# Designing a minibinder against a DUF4274 domain-containing protein

The target is a DUF4274 domain-containing protein from Pannonibacter sp. SL95.

Target sequence: MEKTYPGIVEWLADQRPEVWHAIASQWNWDDYIEPLEWIAAQPESYTATVAVIFWVSTYGCDVWLHLGEDLDALNDSDPYVQAMFELIGRNAYNSVYKSGVISFRNADYIHIERAIESAFNEGKIDWKLSPHLIFSEGEPFSDAMLTDKEREEVEFALNGGFPD

Starting binder: STEADERFAEAIAESLAAAFMDDPDAARAAVEQSELVELTHDGRSVRVPKDDILSSYERARDGGEQSQASPRFVTEYFKILLAGLVEDYLP

The two are predicted to dock like this:
């Protein structure tokens, strides 16, 4: 009998936030980004998890150059990545996510922070860069935080095993 | 930035953060002596505006209070802010 699988977002919804972190930290951005969008929308996500998504968003898109702009007017940017970046920025600023479990740090923040501060001072956005997106306390993430089954399913997910 | 730049910035950040955590009034007074503070490690130097150093300290203090973070948070956050700041002023 052929085995059927849930959609990847349906599967994520049944997982612990440590699994969400494993997915977010290893996701291939050449794939569709709906799993990352879903994780970023969850208040139960660790701040370290969404920090990974937040900073990686800046590597292939000029998200900091378009803060607060009409997403329909973007022609050279990915409006979905833009919306996710700004969602995480706003949520972290409002302390939505869970801190103190998985650690995160990024010393390459100044370039992006200056753009965020400028957009905030110009009234284009209503949030500033959260300290926890620069530094979040906790333990460094490791595979030891996952069960054997969770590690197997994460590998399956990262190889495109779950549909959608 | 290079690995050498990163190591230099982290060393400066460690030393400067330690000074502020040990005696913030003394550290503030020392920083206030010049508009551009010369920071040296192993014969290499960088010049950083005093106001950028002082505002980084206040940001670390404010961020720790707003986040209800552990006592260690202010020290570690300040080191990260300083390292980024130092790298920004390197040639």

Every structure and binding outcome here is a computed prediction, not a measurement.

## 1. A69->G + R72->E

Binder residues A69, in a loop, and R72, in helix 4, both graze target E137. Which way does predicted binding move with these mutations?

Result: Upward, making this the current lead. G69 still grazes E137, while E72 has no stable target contact. The contacts do not explain the gain.

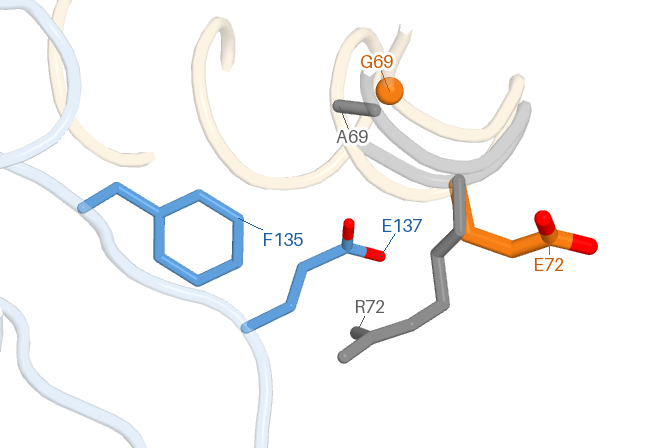
A69->G + R72->E near target F135 and E137, with old side chains gray, new ones orange and target residues blue. Only one of the repeated predictions is pictured each time, with dashes for its possible hydrogen bonds; only those that persist from model to model count as bonds in the text.

## 2. E10->Y + E72->S

Binder E10, in helix 1, brushes target R105, and E72 has no lasting partner. Does this pair improve predicted affinity?

Result: Yes, and the variant becomes the current lead. Y10 brushes target A107, S72 hydrogen-bonds to target E137, and binder E76 gains a salt bridge to R105. Placing a hydroxyl instead of another acid near E137 may help, though neither mutation is tested alone.

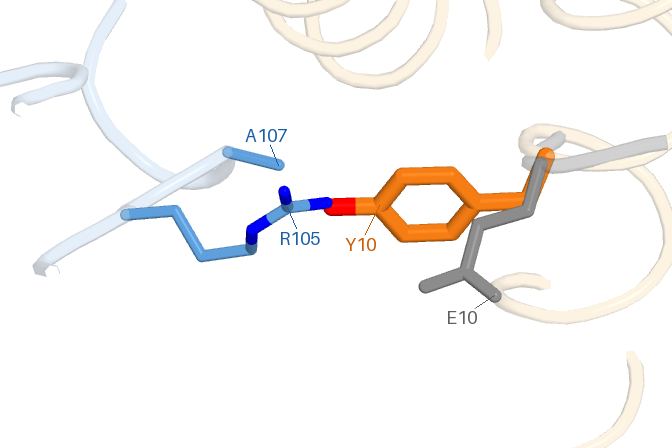
E10->Y beside target R105 and A107.

## 3. R59->Y + E76->I

Binder R59, in helix 3, forms a salt bridge with target E113. E76, in helix 4, pairs with target R105 and rests against F135. What change in binding is expected?

Result: A steep fall, with no reliable pose. Both replacements are uncharged, so losing the salt bridges is a plausible cause.

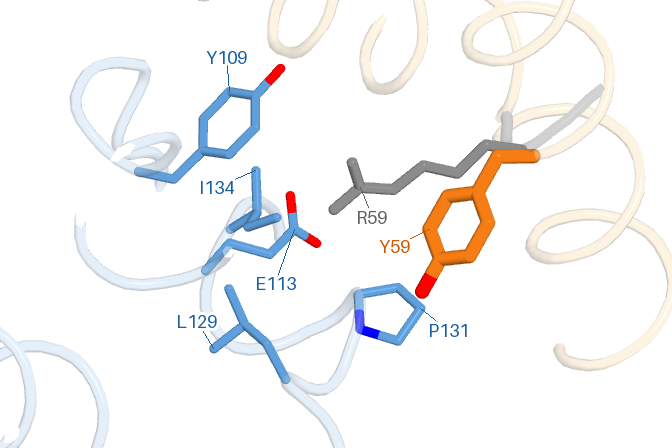
R59->Y overlaid on the earlier pose, with target Y109, E113, L129, P131 and I134.

## 4. S70->A + I80->Y

The binder's loop residue S70 hydrogen-bonds to target E137, while I80, in helix 4, packs against target R105, A107 and F135. Where does modelled binding go?

Result: Sharply downward, and the binder cannot be placed with confidence. Alanine lacks the bonding hydroxyl, and tyrosine may be too bulky at 80.

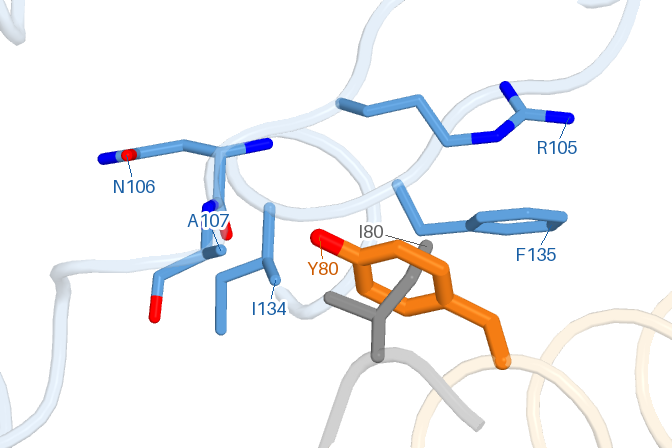
I80->Y among target R105, N106, A107, I134 and F135.

## 5. R59->L + F73->V

Binder R59 pairs with target E113, and F73, in helix 4, lies against target H132, F135 and E137. Is predicted affinity any better with these substitutions?

Result: No, it drops greatly, leaving no trustworthy pose. Leucine cannot form the salt bridge, and valine may be too short to span the surface that F73 covers.

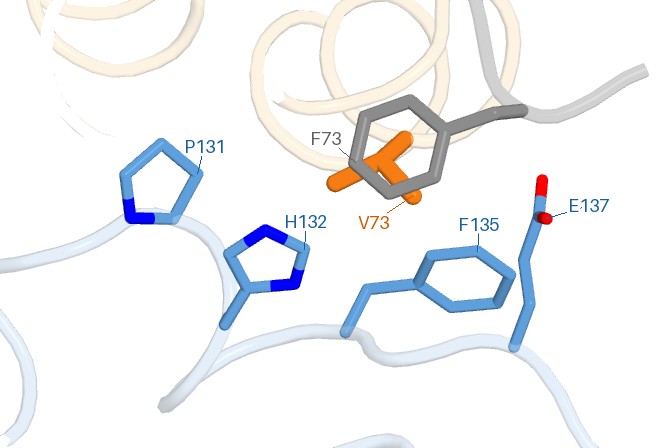
F73->V facing target P131, H132, F135 and E137.

## 6. F73->W + I80->A

Binder F73 and I80 share target F135, with F73 also touching H132 and E137, and I80 touching R105 and A107. How does computed binding respond?

Result: It weakens. W73 adds target P131 and a hydrogen bond to the F135 backbone. However, A80 only skims the target, and binder L81 loses target I134. The lost packing may outweigh whatever tryptophan offers.

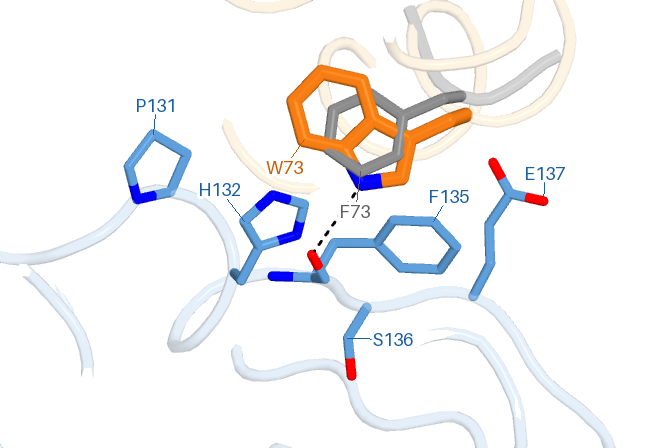
F73->W against target P131, H132, F135, S136 and E137.

## 7. E76->D + Y77->F

Binder E76 bridges to target R105 and touches F135. Its helix neighbor Y77 nestles against target P131, I134 and F135. Which direction does predicted binding take?

Result: Steeply downward. F77 keeps the same partners, but D76 retains only F135. Aspartate has glutamate's charge on a shorter side chain, and probably cannot reach R105.

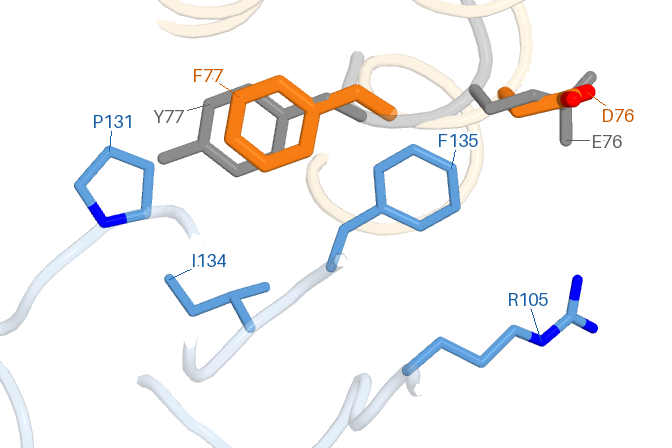
E76->D + Y77->F with target R105, P131, I134 and F135.

## 8. G69->A + F73->E

Binder G69 lightly touches target E137, and F73 packs against target H132, F135 and E137. Do these mutations raise modelled affinity?

Result: Yes, greatly, and this variant is now the current lead. The pose shifts, and the restored A69 packs against target P131 and H132. E73 hydrogen-bonds to H132 and the E137 backbone while lying along F135 and S136.

Binder R59 gains a salt bridge to target E117 and binder Q66 meets target Y93, although Y77 leaves F135 and I80 leaves R105 and A107. The new contacts apparently outweigh these losses and the like charges of E73 and E137. Neither mutation can take sole credit.

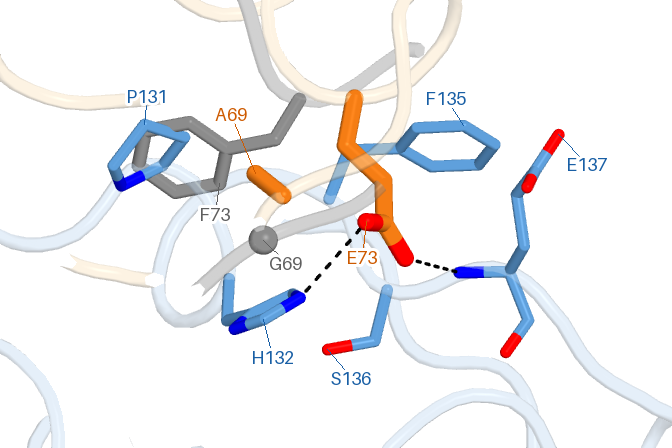
G69->A + F73->E, with the old binder overlaid on the new pose, beside target P131, H132, F135, S136 and E137.

## 9. E76->A + L85->E

Binder E76 still contacts target R105 and F135, while L85, further along helix 4, just reaches target R114. What happens to predicted binding?

Result: It deteriorates badly, and no dependable pose emerges. Alanine gives up the R105 salt bridge, a loss that an acid near R114 apparently cannot offset.

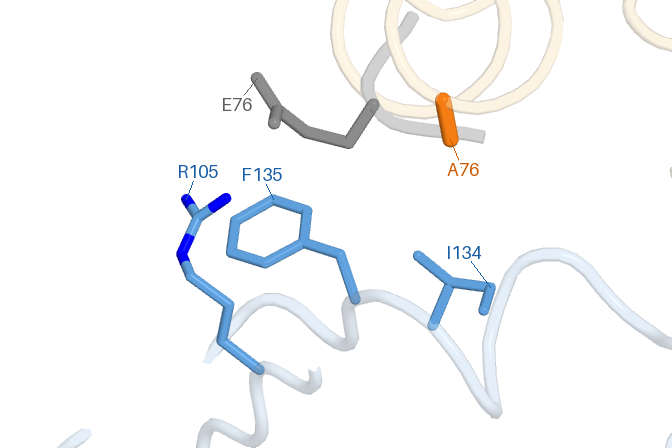
E76->A overlaid on the earlier pose, with target R105, I134 and F135.

## 10. E73->I + D88->G

Binder E73 hydrogen-bonds to target H132 and the E137 backbone. D88, late in helix 4, forms a salt bridge with target R114. Which way is binding expected to move?

Result: Far downward, with the pose left uncertain. Neither new residue can make those side-chain interactions, and glycine may also loosen the helix.

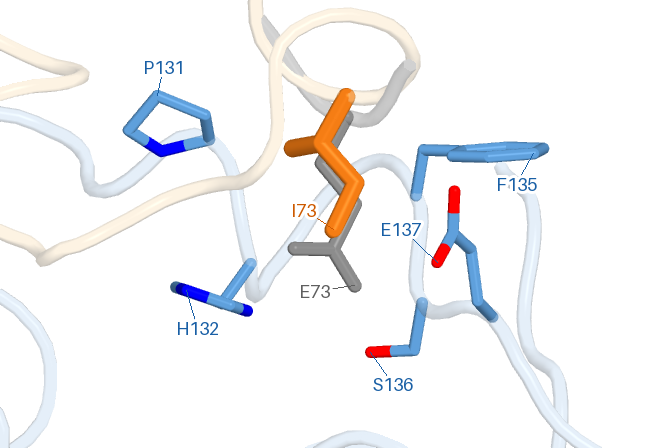
E73->I near target P131, H132, F135, S136 and E137.

## 11. E73->M + G84->A

Binder E73 bonds to target H132 and E137, and the backbone of G84, in helix 4, hydrogen-bonds to target R114. Does computed affinity benefit from this pair?

Result: No, it falls sharply. M73 touches H132 and F135 without hydrogen bonding, and A84 meets target I110 instead of R114. Binder S67 trades its bonds to the backbone of target A92 and Y93 for one to H132. Glutamate's length without its polar tip seems insufficient, though A84 may share the blame.

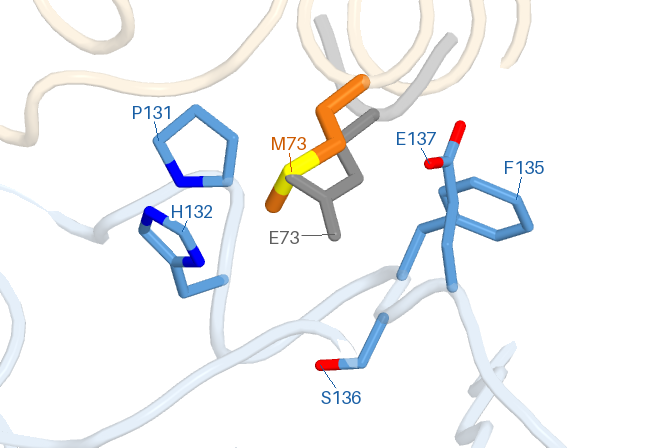
E73->M alongside target P131, H132, F135, S136 and E137.

## 12. S67->W + L81->R

Binder S67, in helix 3, hydrogen-bonds to target A92, Y93, S95 and S130. L81, in helix 4, leans on target E113. How does predicted binding change?

Result: It worsens greatly, and the pose shifts. R81 gains a salt bridge to E113 and contacts target Y109. W67 packs against Y93, S130 and P131 but keeps only the bond to Y93, and binder Q66 loses target Y93, N94 and S95. The large ring probably disrupts a network suited to serine.

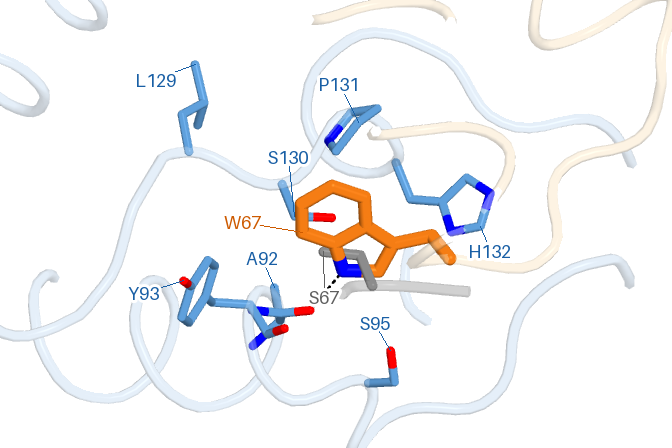
S67->W among target A92, Y93, S95, L129, S130, P131 and H132.

## 13. A69->Y + E73->T

Binder A69 sits against target P131 and H132, while E73 bonds to H132 and the E137 backbone. Where does modelled binding head?

Result: Steeply downward, without a credible pose. Tyrosine may crowd the space that alanine fills, and threonine, although polar, is probably too short to replace glutamate.

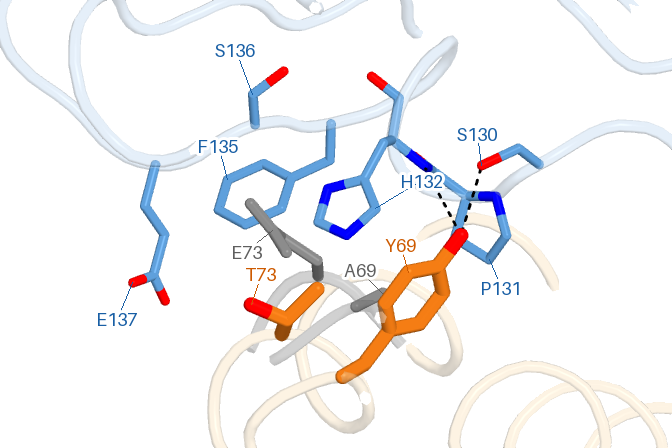
A69->Y + E73->T with target S130, P131, H132, F135, S136 and E137.

## 14. E76->Y + D88->I

Binder E76 and D88 form salt bridges with target R105 and R114, respectively. Is affinity predicted to improve?

Result: No, it drops. Y76 packs against target R105, I134 and F135, and I88 against R114. Binder Y77 and G84 lose their hydrogen bonds to target E113 and R114. Packing seems an incomplete substitute for charge pairing at these arginines.

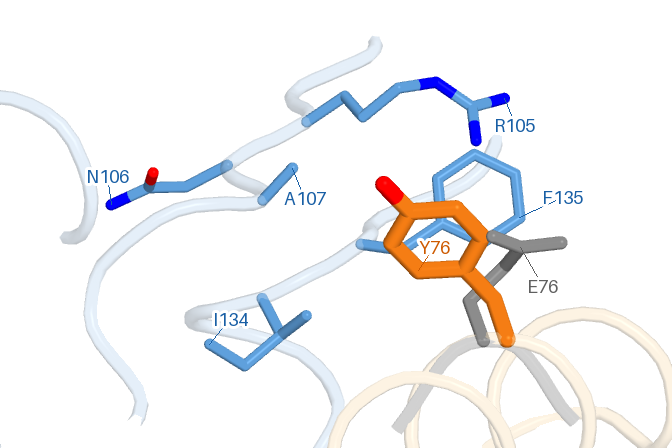
E76->Y beside target R105, N106, A107, I134 and F135.

## 15. A69->S + Y77->H

Binder A69 touches target P131 and H132. Y77 lies against P131 and E113, hydrogen-bonding to the latter. What is the expected effect on binding?

Result: A large decline. S69 keeps only P131, and H77 contacts P131 and I134 but not E113. Binder S67 also loses its bonds to target A92 and Y93. These seemingly mild swaps may unseat the loop and its flanking helices.

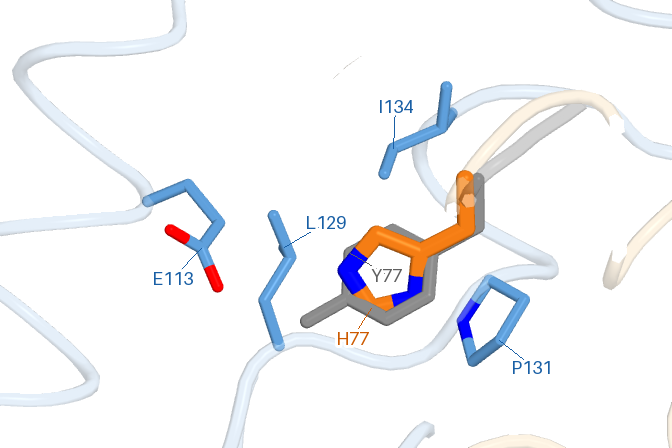
Y77->H near target E113, L129, P131 and I134.

## 16. S70->H + D88->F

Binder S70 hydrogen-bonds to target E137, and D88 pairs with target R114. Which direction does computed binding go?

Result: Far downward, and the binder adopts a different pose. H70 finds no stable partner, while F88 packs against target I110 and R114. Losing polar anchors at widely separated sites may explain the rearrangement.

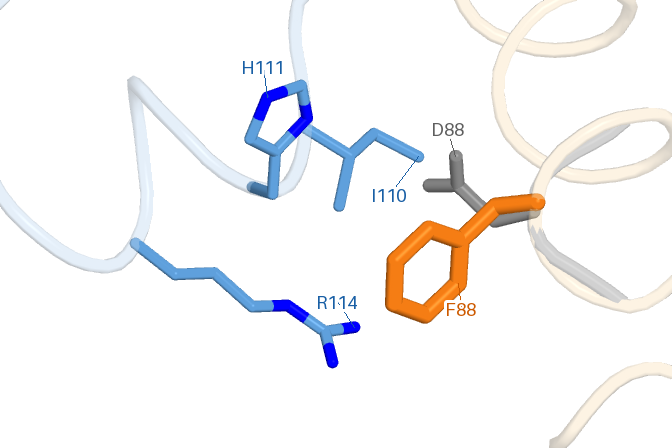
D88->F, with the old binder overlaid on the new pose, beside target I110, H111 and R114.

## 17. L81->Y + L85->K

Binder L81 rests on target E113, and L85 grazes target R114. Does this variant have higher predicted affinity?

Result: No, it is much lower. Y81 only skims target Y109, P131 and I134, and K85 has no lasting contact. Binder Y77 and I80 regain target F135 and R105, but R59 loses target E117 and Q66 its bond to N94. Tyrosine's bulk, or lysine's charge near R114, may displace the helix.

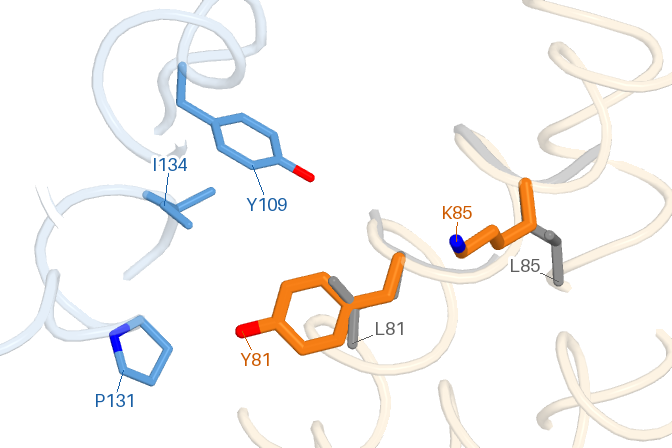
L81->Y + L85->K, with the old binder overlaid on the new pose, near target Y109, P131 and I134.

## 18. E76->N + Y77->F

Binder E76 forms a salt bridge with target R105, and Y77 hydrogen-bonds to target E113. What becomes of modelled binding?

Result: It weakens. N76 still touches F135 but offers R105 only a neutral hydrogen bond. F77 packs against target E113, L129, P131 and I134, yet lacks the hydroxyl that bonds to E113. Either loss could account for the decline.

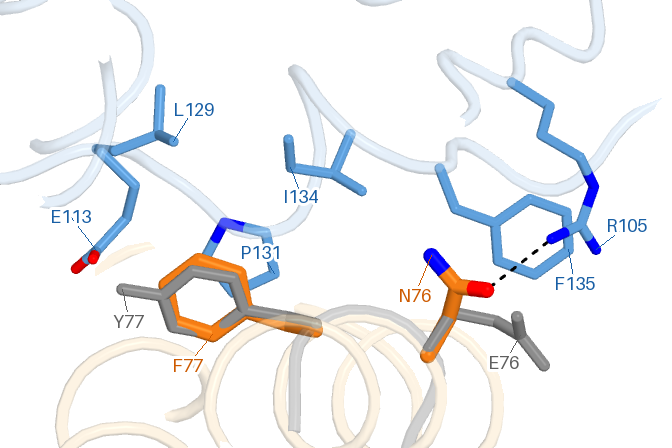
E76->N + Y77->F with target R105, E113, L129, P131, I134 and F135.

## What this target wants

The best design overall is variant 8: STEADERFAYAIAESLAAAFMDDPDAARAAVEQSELVELTHDGRSVRVPKDDILSSYERARDGGEQSQASPSEVTEYFKILLAGLVEDYLP

It carries E10->Y + R72->S + F73->E, with position 69 back at alanine. Its interface is modelled with confidence, and its predicted binding far exceeds that of the starting binder.

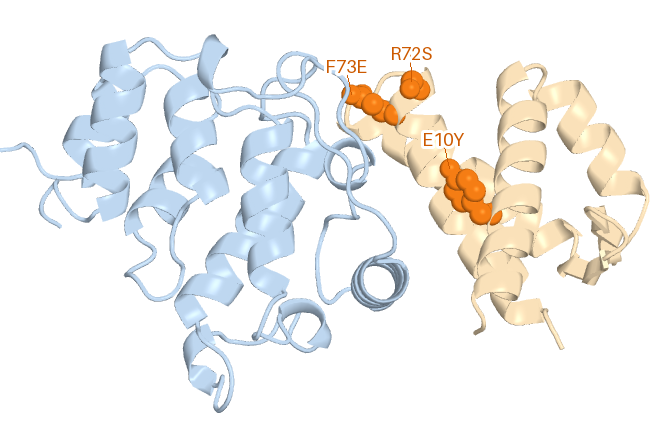
The final complex, with the target pale blue, the binder pale orange and side chains changed from the start as orange spheres.

Because the mutations come in pairs, preferences at single positions are inferences. The predictions favor complementary charges on the binder: R59 for target E113 and E117, E76 for target R105, and D88 for target R114.

Around the binder's loop, they favor Q66 and a small, polar S67 against target residues 92 to 95, a compact A69 against target P131 and H132, and serines at 70 and 72 bonding to target E137.

Along helix 4, they favor glutamate at 73, which reaches target H132 and the E137 backbone, and tyrosine at 77, whose hydroxyl meets target E113. Aliphatic I80 and L81 supply packing against target I110 and E113, while G84 bonds to target R114 through its backbone.

The predictions disfavor bulky rings at binder positions 67, 69, 70, 80 and 81, shortening or neutralizing E76, and exchanging salt bridges or hydrogen bonds for hydrophobic packing alone.